Designing a minibinder against a Desulfitobacteriaceae universal stress protein

A lysine ends the chain of this universal stress protein from Desulfitobacteriaceae, just beyond a hydrophobic strand. That lysine and its surroundings formed the site for an 80-residue minibinder. All structures and binding effects described here were predicted by a model, and none is an experimental finding.

Target sequence: MFKKILVATDASEYSRRALQTALNLAQKFQAEIVLLFVAYTPEAYWGYNSAYSIQITREEIEERGWLTLGAALEGIDIKNIPLKKKMIQGHPSSVILEEIANENIDLVVMGSHGYGPIAGAVLGSVSQRVLRKATCPVLIVK

Starting binder: MLFIGFVEFEDFLKKYEEIGDNDVLVFISLNNGAIVIFMNLAKVTEESLEEFKKESEKRSSSESSESLEKMKEIMEVFLK

A model of the two together, with the target as the first chain:
């Protein structure tokens, strides 16, 4: 029986549909939800010289992350389902995979696209990497 | 189309395109490489659930058995 469902969100329509599906499942399983937003930071640019250092503060990243989590929930009725919001900085697929262990996740629910989709791709790159490496079932909501 | 069985990830991607606006449950076994089980949850029946149970027993391992049981539980939610 499922007890914890991870929903990865970037507030896109794909991820909002994923959240709604996860809420329906959580109601039937009496499970709780971890709603995760991964703040992909510009640390990927750390190879540039220091004069061009990225100056996004932790506070700004957190503010944007909490706004994204709010937008993901806007207009959605969570009823009585326990829901924990998390914002973590890092690479989306790596953070999602780490959170499976950290939160004892029984099921990952995510959209087919999000976190920088590639135009024309059948399935987003984050979703593909999570599918290849997840240690629990993954539900893709189309 | 409900697919019951184990396929390589590249074959899964091709079949994924055939599924319309329906939810897809995917599990990838980590034992000796990528083994993908996927199904169109809109088409779960008692017969397809029984087929999944038989196929999962043939391929169950210590790393995959819990996840396969969880996939069965999700299929039961979508059973028509």

Initially, the binder's first helix lay against target V122, L123, Q128, L131, R132 and K142, while its third helix covered target F2, L25, F29 and P137. Each mutant carried substitutions in the binder and was compared with the parent sequence, the best design up to that point.

1. E17R+F27D+K70D, compared with the parent sequence, produced looser predicted binding. Binder K70 had formed a salt bridge with target D106, so aspartate may have brought repulsion, while F27D put charge near target P137. The mutant could not be placed reliably, leaving both explanations tentative.

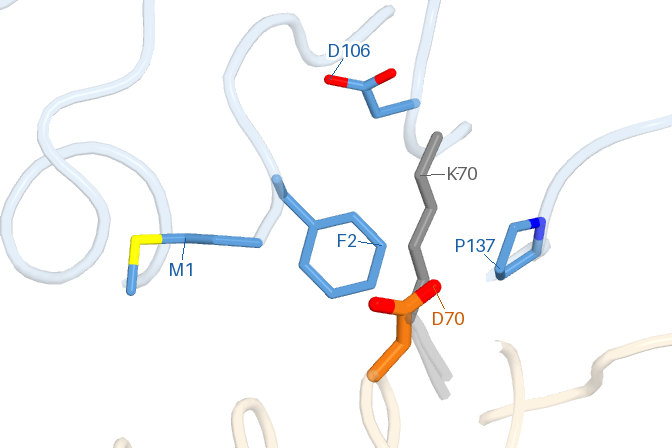
K70D beside target F2, D106 and P137, with the old side chain gray, the new one orange and target residues blue. Only one of the repeated predictions is pictured each time, with dashes for its possible hydrogen bonds; some don't hold up in repeat predictions, and the text doesn't count them.

2. Introducing I19H+V24N+E50K+E73K was predicted to leave binding roughly intact. Binder residue 73 traded a hydrogen bond to the target M1 backbone for contact with target F29, and residue 19 lost its backbone bond to target K142. Neither bond seemed essential, and the parent sequence stayed.

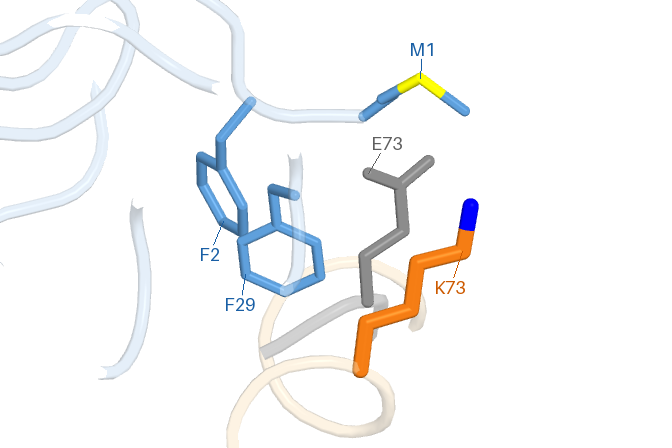
E73K near target M1, F2 and F29.

3. With Y16D+S67K+I74W, what we saw in the model was looser binding. Binder Y16 had nestled among target V122, L123, I140 and K142, whereas aspartate only grazed V122. The tryptophan reached target L25, F29 and L139, and K67 bonded to the target A134 backbone, but the binder shifted. Losing the aromatic ring may have outweighed these gains.

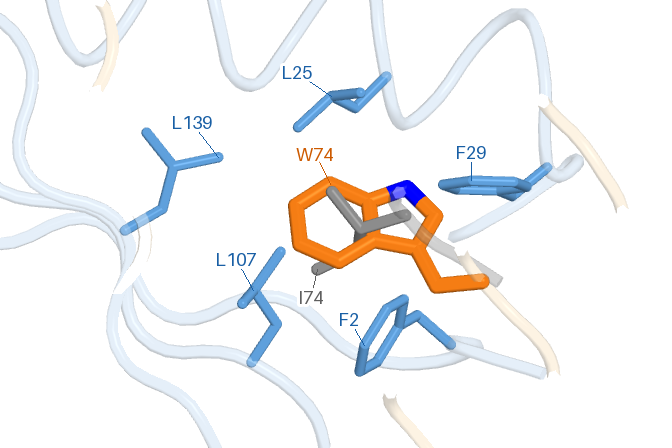
I74W among target F2, L25, F29, L107 and L139.

4. I19E+V24L+K70L seemed inconsequential for predicted binding and was not kept. Binder L24 reached target V141, and L70 still rested against target F2 and P137 without the salt bridge to D106. Nonpolar contact may therefore have mattered more there than positive charge.

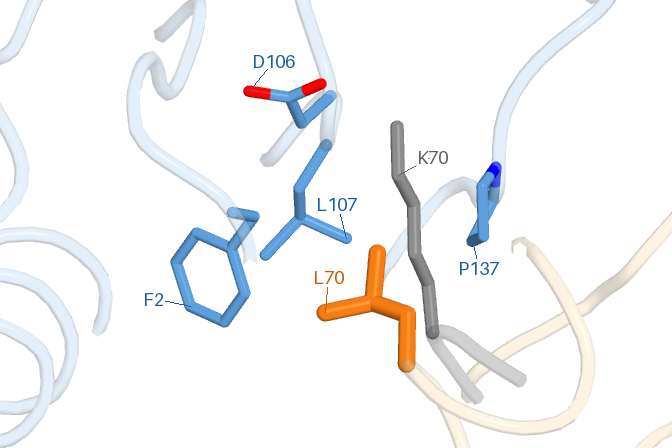
K70L beside target F2, D106, L107 and P137.

5. Given F12V+G20Q+I28W, the binder was predicted to bind about as before, so the parent sequence remained. Valine lost the hold that binder F12 had on target L123 and L131, while W28 found target P137. Loss and gain may have offset each other.

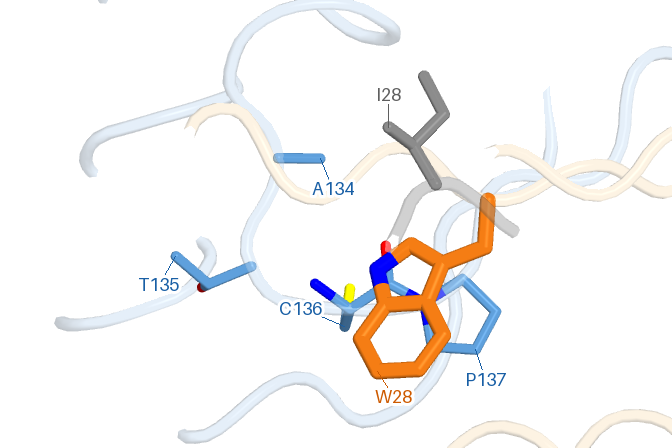
I28W near target A134, T135, C136 and P137, with the old binder laid onto the new pose.

6. There was reason to expect that Y16T+E17D+E73D+I74S made binding weaker. Small polar side chains replaced binder Y16 and I74, which had covered hydrophobic surface around target L123 and F2, respectively. That could have stripped both helices of their footing, although the model settled on no dependable arrangement.

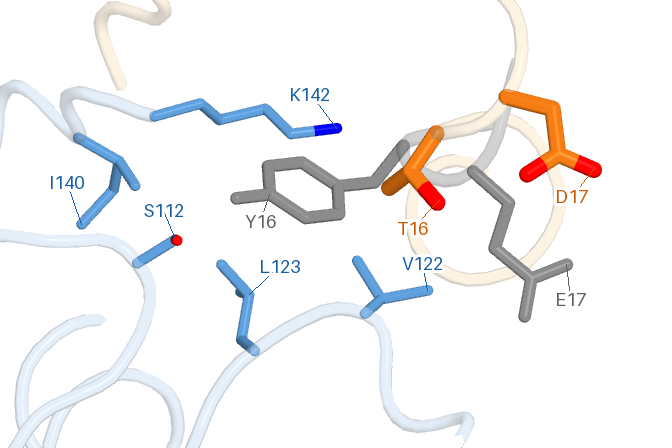
Y16T and E17D near target V122, L123, I140 and K142.

7. V24A+F27V+A34V+S56A produced tighter predicted binding and became the parent sequence. Binder F27 had only skimmed target C136 and P137; valine contacted target L131 and paired backbone to backbone with V138. Binder S29 and G33 also gained bonds to the target R132 backbone. Valine suits strands and may have let this one lie closer, though its effect was not isolated. Positions 34 and 56 stayed clear of the target.

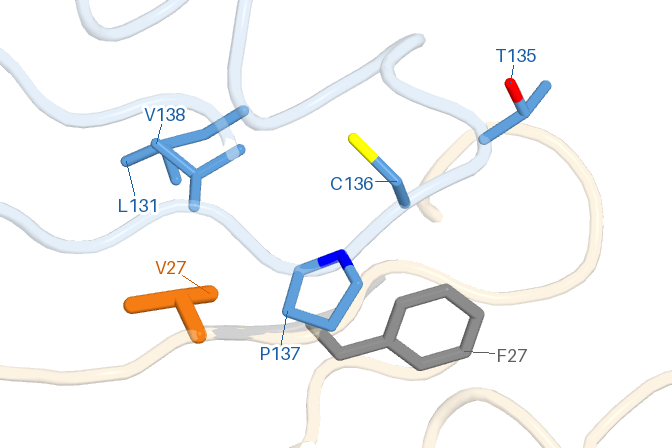
F27V beside target L131, P137 and V138.

8. Introducing D23W+L25F+K70Y lowered predicted binding. Binder positions 23 and 25 kept their backbone bonds to target K142 and I140. Tyrosine reached target M1 but gave up the D106 salt bridge, and binder I74 lost target L107. The added bulk may have disturbed the fit.

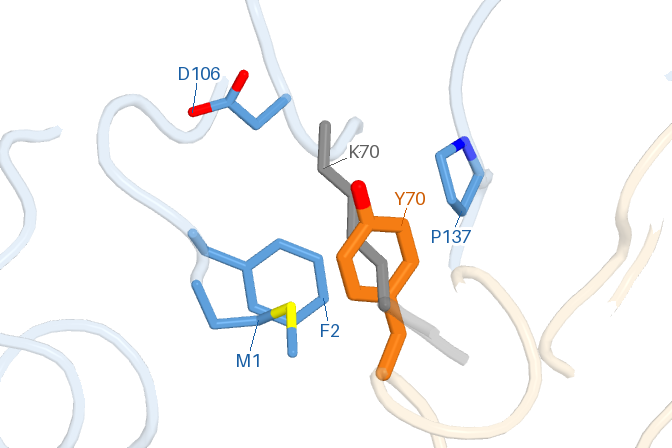
K70Y near target M1, F2, D106 and P137.

9. With N22S+S29A+F78W, the model showed looser binding. Binder S29 had hydrogen-bonded to the backbone of target L131 and R132, which alanine, lacking a hydroxyl, no longer did. Binder positions 22 and 23 also lost their pairing with target K142. Both ends of the strand apparently loosened, despite W78 meeting target L25.

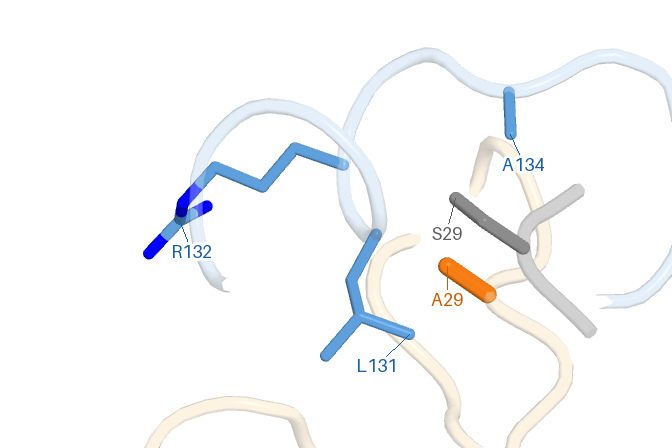
S29A beside target L131, R132 and A134.

10. Y16F+I19E+D21M appeared unfavorable to predicted binding. Phenylalanine preserved most of the tyrosine's contacts, losing target A121. Binder M21 gained a backbone bond to target K142, but positions 19, 22 and 23 lost theirs, so rearrangement at the target's terminus was a plausible cause.

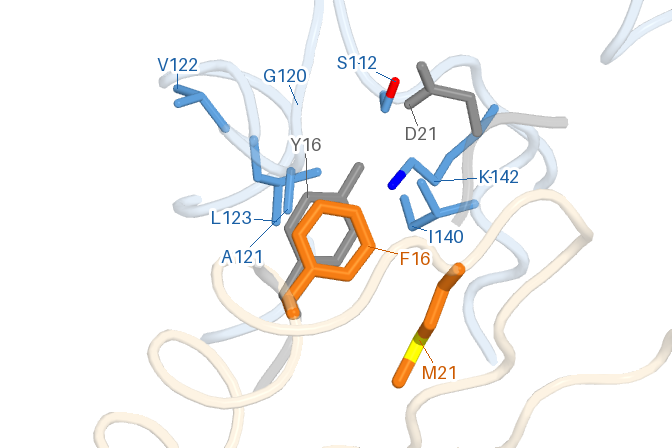
Y16F and D21M near target A121, V122, L123 and K142.

11. Carrying N22V+L25T+K70E, the binder was predicted to bind far more readily, and this mutant became the parent sequence. Binder T25 kept the backbone pairing with target I140, E70 still lay against target F2 and P137, and F78 settled onto target T21 and L25. Threonine favors strands, and glutamate's longer stem offers more nonpolar surface than aspartate's. Yet the D106 salt bridge and several hydrogen bonds disappeared, so the contacts did not explain a gain this large.

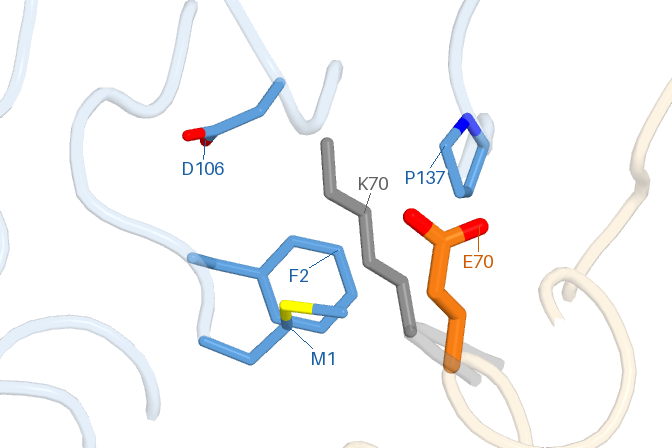
K70E beside target F2, D106 and P137.

12. V27Q+E70A+F78V was expected to make binding much weaker. It put a polar group where binder V27 had met target L131, and shortened the side chains facing target P137 and L25. Lost hydrophobic contact was a reasonable suspect, but no trustworthy complex emerged to check this.

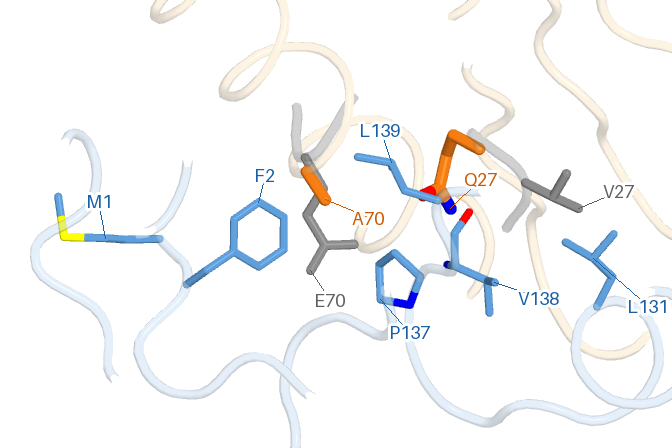
V27Q and E70A near target F2, L131, P137 and V138.

13. F12V+I19Y+D23N+V77A produced far looser predicted binding. Position 12 again lost target L123 and L131, alanine at 77 fell short of target L25, and binder S29 lost its bond to target R132. F12V had been tolerated in mutant 5, so the accompanying substitutions or the changed parent sequence probably mattered.

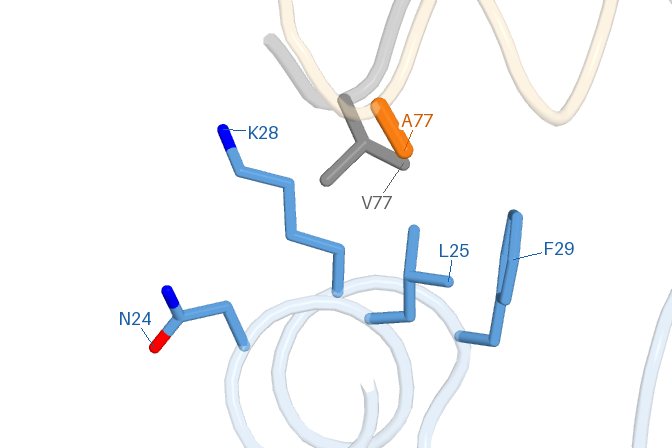
V77A near target N24, L25, K28 and F29.

14. Introducing F9Y+Y16I+V27L+S29Y sharply lowered predicted binding. All these positions had engaged the target, including binder F9 against target Q128, L131 and R132. Larger residues at 27 and 29 may have crowded the strand, and isoleucine removed the ring at 16, but the binder's placement was too uncertain to tell.

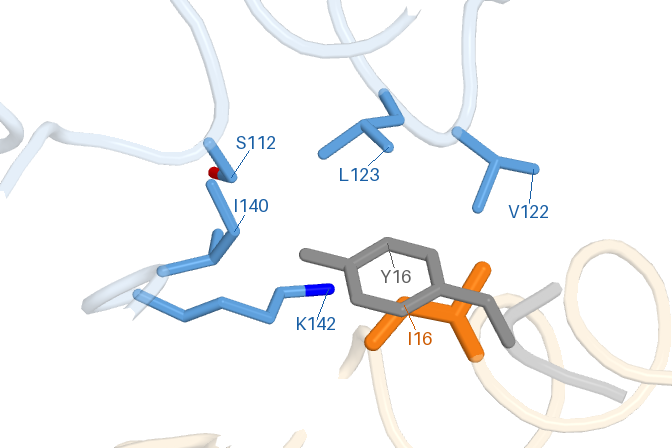
Y16I near target V122, L123, I140 and K142.

15. With V22D+V26M+S29T, we saw much looser binding in the model. Threonine touched target L131 but did not reproduce serine's bond to the R132 backbone, perhaps because its methyl group misdirected the hydroxyl. Binder M26 reached target L139, while D23 lost target K142 and E70 lost target P137.

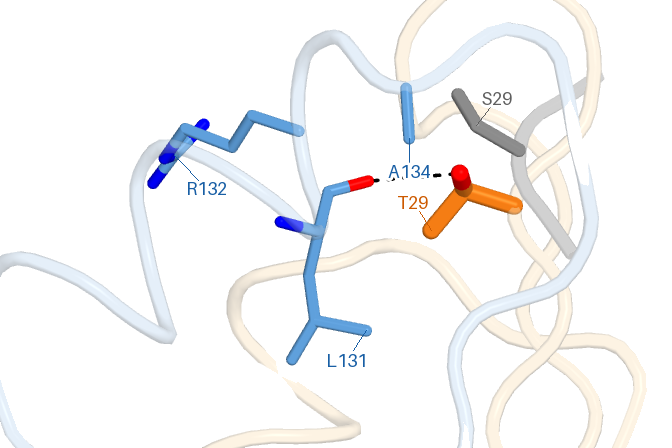
S29T beside target L131, R132 and A134.

16. F9M+Y16F+V77P seemed strongly unfavorable to predicted binding. Methionine lost target Q128, although binder F16 added target S112 and I140. P77 kept the valine's contacts with target L25, K28 and F29, but proline cannot donate a helical hydrogen bond and may have distorted the third helix, where binder E73 lost target F29.

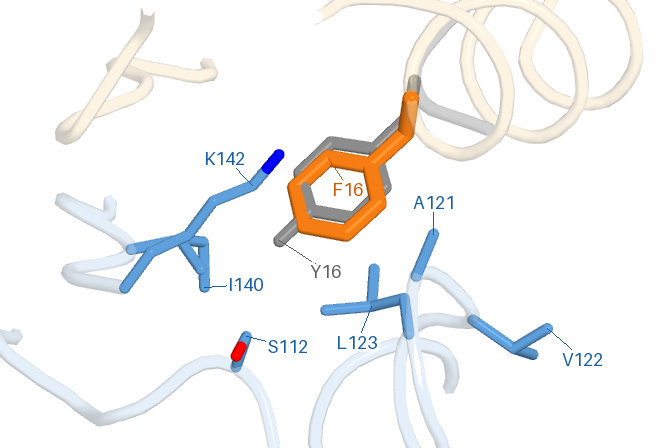
Y16F near target S112, V122, L123, I140 and K142.

Mutant 11 was the best overall. It carried V24A+F27V+A34V+S56A and N22V+L25T+K70E, and was predicted to bind far better than the starting design, with a confidently modelled interface.

Final binder: MLFIGFVEFEDFLKKYEEIGDVDATVVISLNNGVIVIFMNLAKVTEESLEEFKKEAEKRSSSESSESLEEMKEIMEVFLK

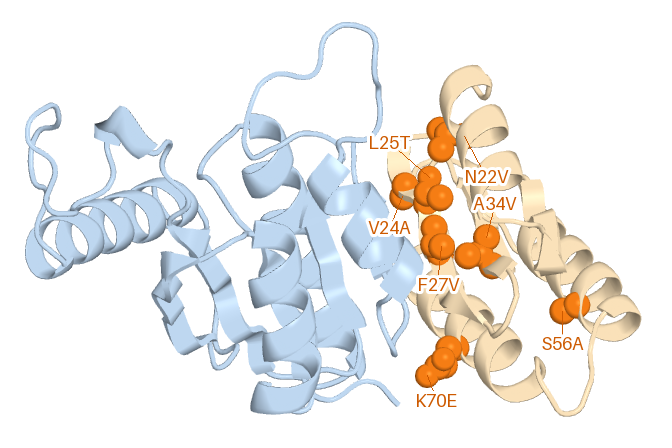
The whole final complex, with the target pale blue, the binder pale orange and side chains that differ from the start as orange spheres.

For this target, the predictions favored a binder strand paired with the target's last strand and flanked by helices. Binder D23, T25 and V27 bonded through their backbones to target K142, I140 and V138. Compact, branched side chains suited positions 25 and 27, and serine suited 29, beside the target R132 backbone.

On the first helix, the predictions favored aromatic F9 and F12 around target L131, E10 opposite target R132, and Y16 against target V122, L123 and K142. On the third, they favored E70 over target F2 and P137, with hydrophobic I74, V77 and F78 covering target F2, F29 and L25.

Mutants that replaced binder Y16 or S29, made position 27 polar, shortened the third helix's hydrophobic side chains or put proline at 77 all fared worse in the model. Because substitutions always came in groups, these are patterns to avoid rather than isolated effects.